Researcher: The target is a RES domain-containing protein from Sphingomonadaceae: MTWTTIRLELARTPAFPNGSAARSYVMRLPIAPDGRIDEQEYRHHPEYATVRRFWPNEPDQHGHLLRTAEGWTLSYAPHDPSFRIEATMIRSGSHLMLIEPDGQALPFEVKAIAA

The starting nanobody, numbered sequentially rather than by an antibody scheme, is: QVQLVESGGGLVQAGGSLRLSCAASRSISGIYKMGWYRQAPGKQRELVADIITGLPPYYADSVKGRFTIARDNAKNTAYLQMNSLKPEDTAVYYCNALRLSGTRENLWGQGTQVTVSS

The predicted pose of the binder on its target:
Amino acid sequence: MTWTTIRLELARTPAFPNGSAARSYVMRLPIAPDGRIDEQEYRHHPEYATVRRFWPNEPDQHGHLLRTAEGWTLSYAPHDPSFRIEATMIRSGSHLMLIEPDGQALPFEVKAIAA
Amino acid sequence: QVQLVESGGGLVQAGGSLRLSCAASRSISGIYKMGWYRQAPGKQRELVADIITGLPPYYADSVKGRFTIARDNAKNTAYLQMNSLKPEDTAVYYCNALRLSGTRENLWGQGTQVTVSS
Repeated sequence: MTWTTIRLELARTPAFPNGSAARSYVMRLPIAPDGRIDEQEYRHHPEYATVRRFWPNEPDQHGHLLRTAEGWTLSYAPHDPSFRIEATMIRSGSHLMLIEPDGQALPFEVKAIAA
Repeated sequence: QVQLVESGGGLVQAGGSLRLSCAASRSISGIYKMGWYRQAPGKQRELVADIITGLPPYYADSVKGRFTIARDNAKNTAYLQMNSLKPEDTAVYYCNALRLSGTRENLWGQGTQVTVSS
């Protein structure tokens, strides 16, 4: 069970047919060997669960991942969390759907997983 | 500046009960998590129970069915009701709160001793 840094890059969309490495997230979560998020380890150290967002022509944002009844929410101070991710397996090369603050669901590819 | 203050610890016979309380030294907002950890001599600190906003309470397997955590949001106070106490529950109990108030703040109390005699 290891607290792991996870890099996500925007995958292919109609607006970005080749995806976008410039539109990315870097998250830290406790990941089991099978790729599941370790909920008990999260509850032991919720302060370790961080997220940074990188978007062109926007300031870098950083905040925390918060476990909620609906899954995982990105919380950016001072803004209320509205961005969500599925509580699923996290494996290199797989895709995650992230719901942006405007409600748009965008696909992200897991590019790197490092302890 | 803001400190968590535990109370309610002490010496109790096996099978007995204690109620721990944890209050903030000043009124605070933005509490995401409040909970209790414990540490016995020579052992690592372990999570006993917590309340995370919007989720059911969590309990460590070793205390399920015996301990109950509650939170009074109006008083910014957490309580740990400990029933059917065993000598294995002997430890220093620490209150913890995770606050989200612009920046992330992890607050700890000084600890309160709980000793369960046979």

Modeller: All structures and binding changes here are computed predictions, unconfirmed by measurement.

Researcher: The first round changes the binder's Y to R at position 32 and L to F at position 55. Is the target predicted to be held more firmly than by the starting template?

Modeller: No, far less firmly. Binder Y32, in CDR1, hydrogen-bonds to target Y42 and the R67 backbone and rests against L66. Binder L55, in CDR2, lies along target R67, T68 and A69. The variant has no reliable pose. Losing the tyrosine's ring and hydroxyl may matter, but the two mutations cannot be separated.

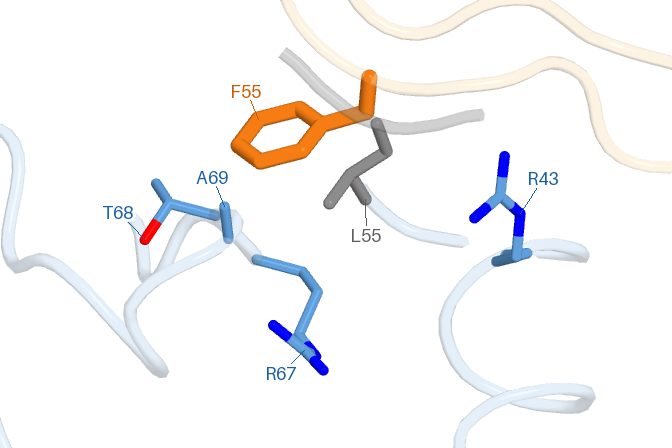
L to F at position 55 beside target R43 and R67 to A69, with the old side chain gray, the new one orange and target residues blue. Dashes in these pictures mark polar contacts in a single prediction; the text counts only contacts that most of the models share.

Researcher: Can a variant with L to Y at position 55 and R to Y at position 104 out-bind the template?

Modeller: No, it is predicted to fall far short. Binder R104, in CDR3, contacts target E47 and hydrogen-bonds to H64. Tyrosine removes a positive charge beside that glutamate, while position 55 gains bulk and a hydroxyl. Either could hurt, but the new contacts are uncertain.

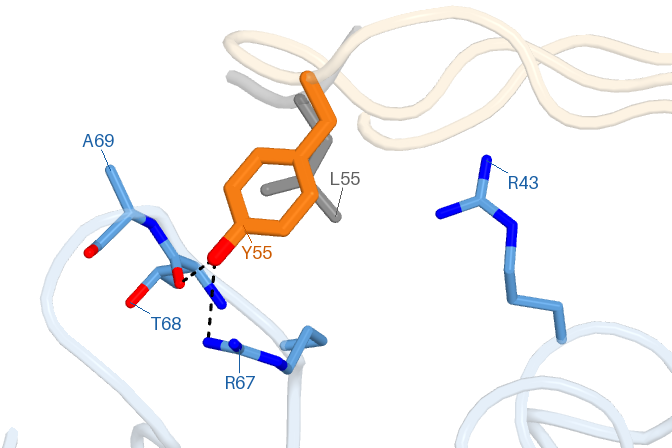
L to Y at position 55, near target R43, R67, T68 and A69.

Researcher: Is binding worse with K to D at position 33 and I to L at position 52?

Modeller: Yes, far worse in the prediction. Binder K33 hydrogen-bonds to the backbone of target R43 and touches P46, while binder I52 leans on R43. Aspartate cannot donate that bond, and leucine branches differently. Both are plausible costs, though no dependable pose emerges.

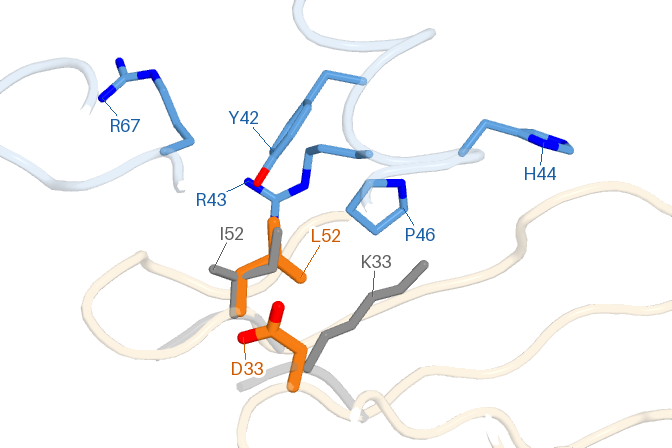
K to D at position 33 and I to L at position 52, around target R43 and P46.

Researcher: What is the expected outcome of N to T at position 106?

Modeller: Probably unchanged binding, so the template stays. This CDR3 asparagine only grazes target E47, and threonine makes no lasting contact. The position seems peripheral enough to accept either small polar residue.

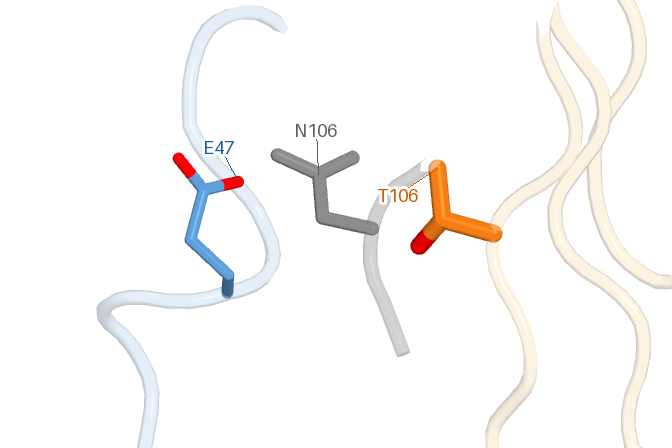
N to T at position 106, with target E47.

Researcher: I'm curious whether Y to I at position 32 with I to A at position 52 holds the target more firmly.

Modeller: No, far less firmly, as modelled. Isoleucine cannot reproduce the tyrosine's hydrogen bonds to target Y42 and R67, and alanine offers target R43 much less surface. That is inferred from the old contacts, since the variant cannot be placed with confidence.

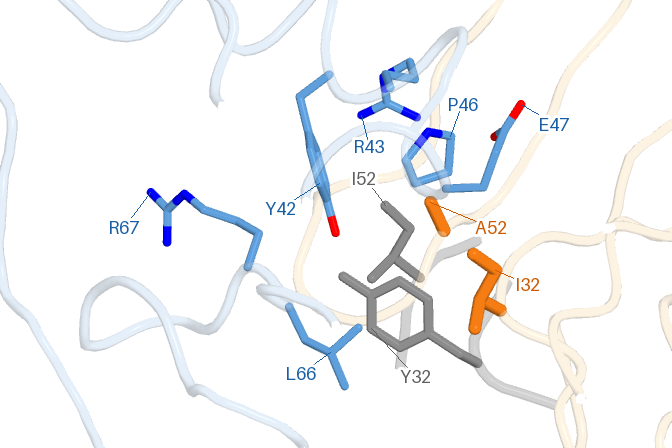
Y to I at position 32 and I to A at position 52, near target Y42, R43, L66 and R67.

Researcher: Can P to M at position 56 with L to Y at position 100 beat the template?

Modeller: No, its predicted binding falls far short. Binder P56 only brushes target R43, while binder L100 makes a nonpolar contact with target L66. Removing proline may loosen CDR2, and tyrosine may crowd CDR3, but there is no trustworthy pose to check against.

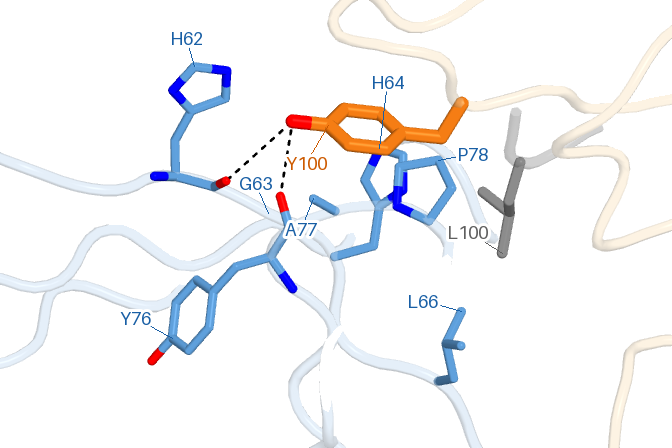
L to Y at position 100, with target H62, H64, L66 and Y76.

Researcher: Is a variant with G to R at position 54 and L to M at position 55 a worse binder?

Modeller: Yes, it is predicted to be much worse. Binder G54 just reaches target A69, and binder L55 covers target R67 to A69. The new arrangement is unresolved. Arginine might be repelled by target R67, or the more flexible methionine might settle less well than leucine.

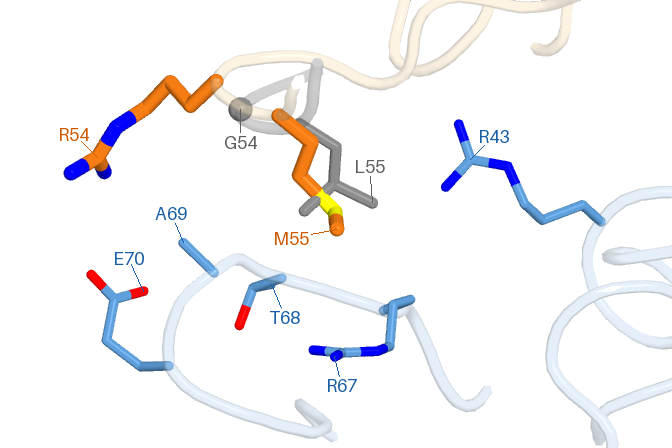
G to R at position 54 and L to M at position 55, beside target R67 to E70.

Researcher: What should we expect from L to F at position 55 with Y to K at position 58?

Modeller: Probably improved binding, and this becomes the template. The pose shifts. Where leucine lay along target R67 to A69, binder F55 meets target E39, Y42, R43 and R67, plausibly because a flat ring suits tyrosine and arginine neighbours. Binder K58 gives up the tyrosine's hydrogen bond to target Q40 and only skims R43 and H44.

Elsewhere, binder Y32 gains packing against target Y42 and P46. Binder K33 and Y37 lose their bonds to the target backbone, binder L47 leaves target R43, and K33 now sits near that arginine's like charge. F55 also appeared in the unfavourable first round, so its value may depend on its partners, and neither mutation earns sole credit.

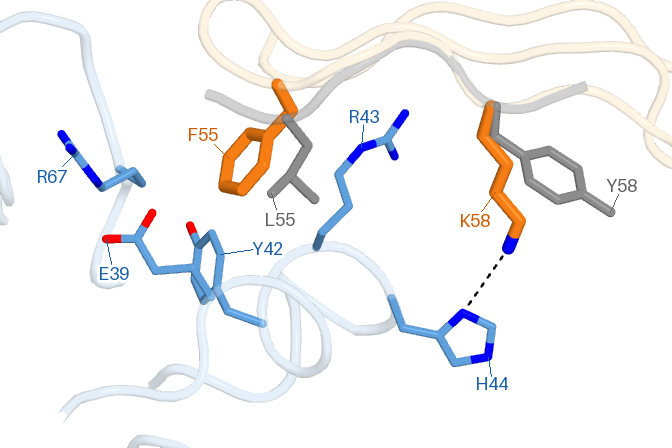
L to F at position 55 and Y to K at position 58, with target E39, Y42, R43, H44 and R67.

Researcher: Does L to V at position 100 with T to Q at position 103 leave the target more firmly bound than this template does?

Modeller: No, the computed binding is far weaker. Binder L100 now nestles among target P46, E47, H64 and L66, whereas binder T103 hardly reaches H64. Valine may be too short to span that patch, although the variant's placement is uncertain.

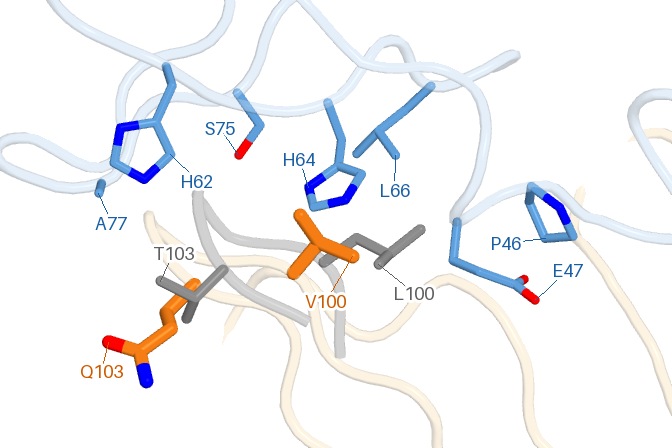
L to V at position 100 and T to Q at position 103, near target P46, E47, H64 and L66.

Researcher: Can F to L at position 55 with L to A at position 100 out-bind the template?

Modeller: No, it falls far short in the prediction. Both mutations shrink side chains that each touch four target residues. No convincing pose results, but lost packing in both CDR2 and CDR3 is a reasonable inference.

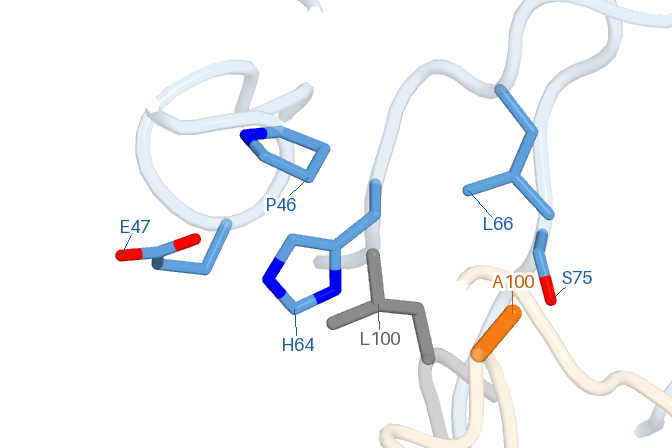
L to A at position 100, among target P46, E47, H64 and L66.

Researcher: Is binding worse with L to R at position 100 and T to W at position 103?

Modeller: Yes, far worse, as computed. Arginine brings charge and length where leucine fitted against target P46 and L66, and tryptophan adds bulk near target H64. Nearby target E47 apparently does not compensate, though the new contacts cannot be established.

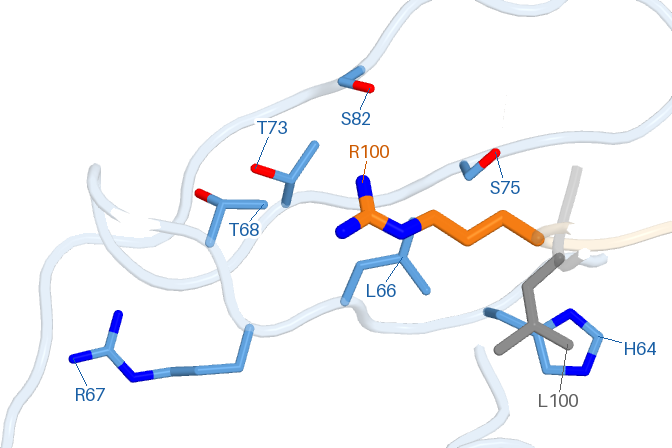
L to R at position 100, with target H64, L66, R67 and S75.

Researcher: What is the expected outcome of F to W at position 55 alone?

Modeller: Probably greatly diminished binding. Tryptophan still lies against target Y42, R43 and R67 but loses E39, and binder K33 is no longer close to the like charge of target R43. Those modest changes do not explain so large a drop. The bigger ring may simply fit less well.

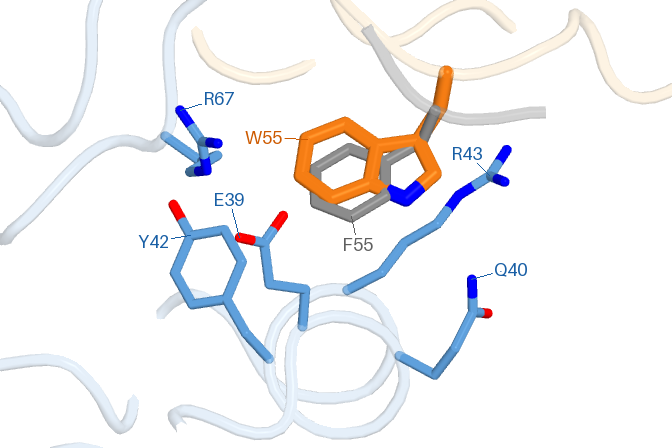
F to W at position 55, among target E39, Y42, R43 and R67.

Researcher: I'd like to know whether F to H at position 55 with L to R at position 100 gives a firmer hold.

Modeller: No, a far weaker one is predicted. Histidine offers target Y42 and the neighbouring arginines a smaller, more polar ring, and arginine again replaces a well-packed leucine. Without a credible pose, I cannot divide the blame.

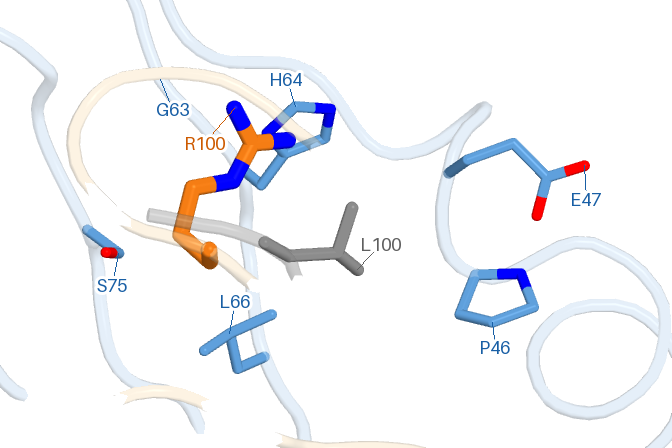
L to R at position 100, beside target P46, E47, H64 and L66.

Researcher: Can Y to S at position 32 with L to F at position 100 outdo the template?

Modeller: No, modelled binding falls far short. Serine keeps a hydroxyl but probably cannot reach the tyrosine's partners, target Y42 and the R67 backbone, or cover P46 and L66. Phenylalanine keeps position 100 nonpolar but changes its shape. Where either ends up is unclear.

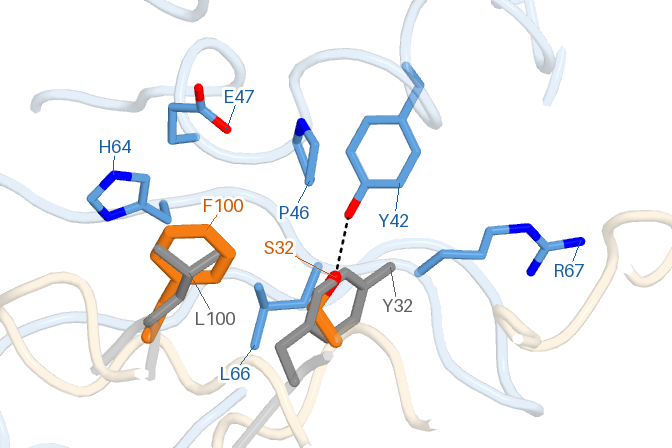
Y to S at position 32 and L to F at position 100, near target Y42, P46, H64 and L66.

Researcher: Is the variant with G to S at position 102 worse at binding?

Modeller: No, it is predicted to be better, and it becomes the template. Like glycine, serine only lightly touches target H62, G63, S75 and Y76. However, neighbouring binder S101 gains a hydrogen bond from its backbone to target H64. Serine is less flexible than glycine, so it may steady CDR3 in a shape that allows this bond.

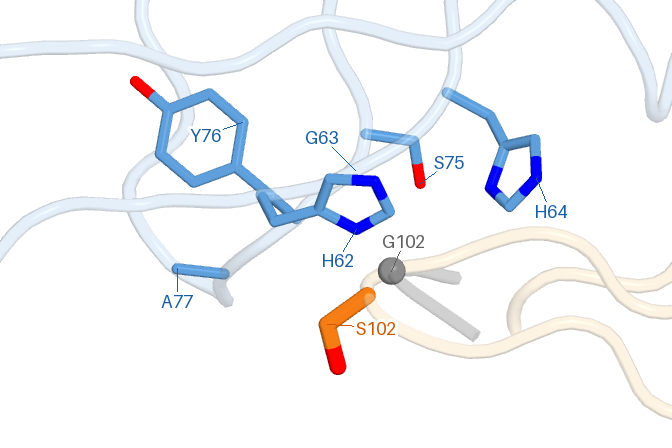
G to S at position 102, with target H62 to H64 and S75 to A77.

Researcher: What do you expect from G to Y at position 54 with S to G at position 101?

Modeller: Probably improved binding, and both carry into the template. Binder G54 had no stable contact, whereas tyrosine hydrogen-bonds to target R67 and covers R67, T68 and A69, the stretch that binder L55 originally occupied. Binder G101 keeps the bond to target H64 and adds one between their backbones, perhaps because glycine turns more freely. Either mutation could supply the gain.

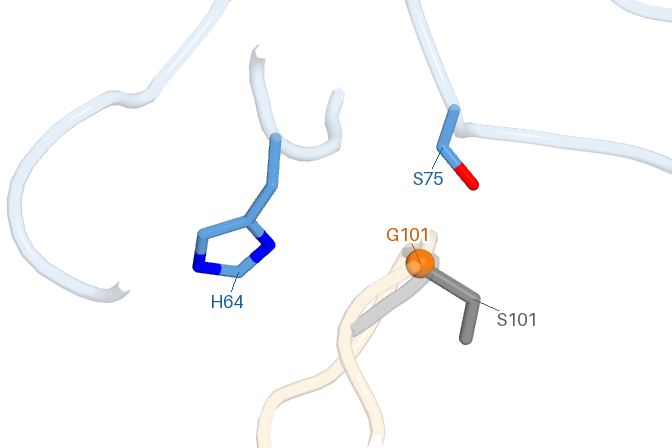
S to G at position 101, beside target H64 and S75.

Researcher: Is the target bound more firmly with Y to G at position 54 and R to G at position 104?

Modeller: No, less firmly, by prediction. Position 54 loses its hydrogen bond and packing along target R67 to A69. Position 104 loses target E47 and merely grazes H64. The backbone of binder P56 gains a bond to target R43, apparently too little to offset those losses.

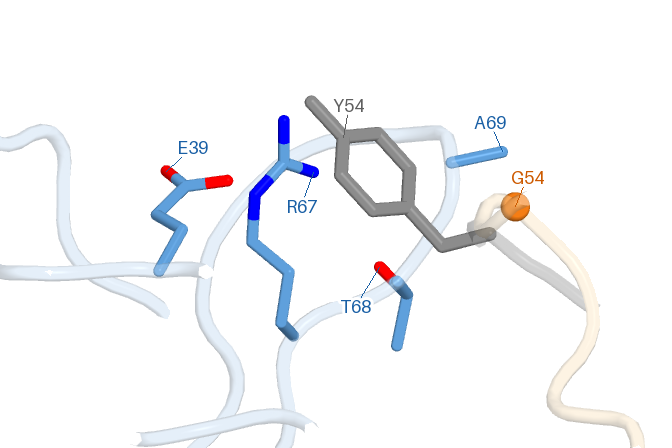
Y to G at position 54, with target E39, R67, T68 and A69.

Researcher: Can Y to G at position 32 with I to V at position 51 out-bind the template?

Modeller: No, it is expected to fall short. Glycine loses the bonds to target Y42 and R67, retaining only a faint touch on L66, and binder Y54 loses target A69. Position 51 scarcely meets target R43 either way, so the missing tyrosine is the likelier cause, though it is not isolated. New contacts from binder I52 to target P46 and binder S102 to target A77 do not seem to compensate.

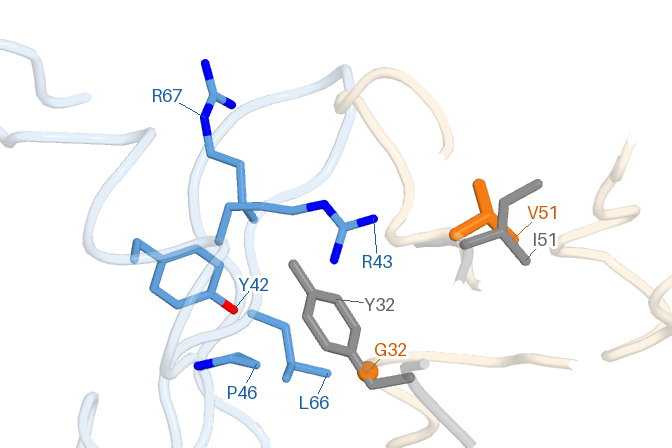
Y to G at position 32 and I to V at position 51, near target Y42, R43, L66 and R67.

Researcher: Which design is best overall?

Modeller: The one carrying Y54, F55, K58, G101 and S102. It has a confidently modelled interface and is predicted to bind far better than the start: QVQLVESGGGLVQAGGSLRLSCAASRSISGIYKMGWYRQAPGKQRELVADIITYFPPKYADSVKGRFTIARDNAKNTAYLQMNSLKPEDTAVYYCNALRLGSTRENLWGQGTQVTVSS

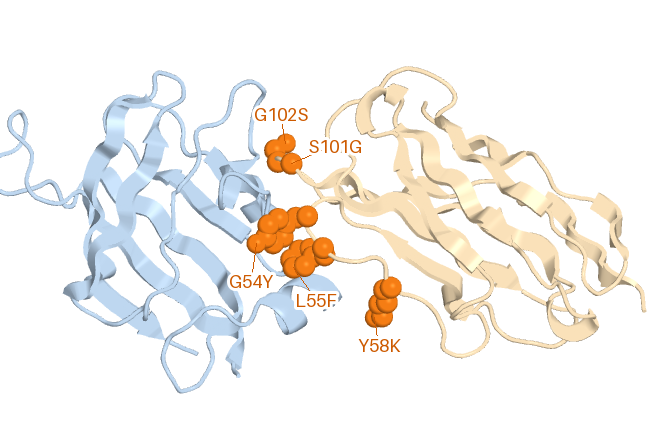
The whole final complex, with the target pale blue, the binder pale orange and side chains that differ from the start as orange spheres.

Researcher: What does this target want from a binder?

Modeller: The predictions favour aromatic residues around target Y42, R43 and R67. On the binder, that means tyrosine at 32 for packing and hydrogen bonds, phenylalanine at 55, and tyrosine at 54 along target R67 to A69. Target R43 also receives packing from binder I52 and a salt bridge from binder D50, which is never varied.

In CDR3, they favour a medium-sized nonpolar leucine at 100 against target P46, E47, H64 and L66. Small residues follow, glycine at 101 and serine at 102, whose backbones bond to target H64 and H62 respectively. Binder R104 rests against target E47.

They disfavour enlarging binder F55 to tryptophan. Every variant replacing binder Y32 or L100 also fares worse, as do those removing the positive charge at 33 or 104. Those mutations always come paired with another, so keeping these residues is the cautious reading.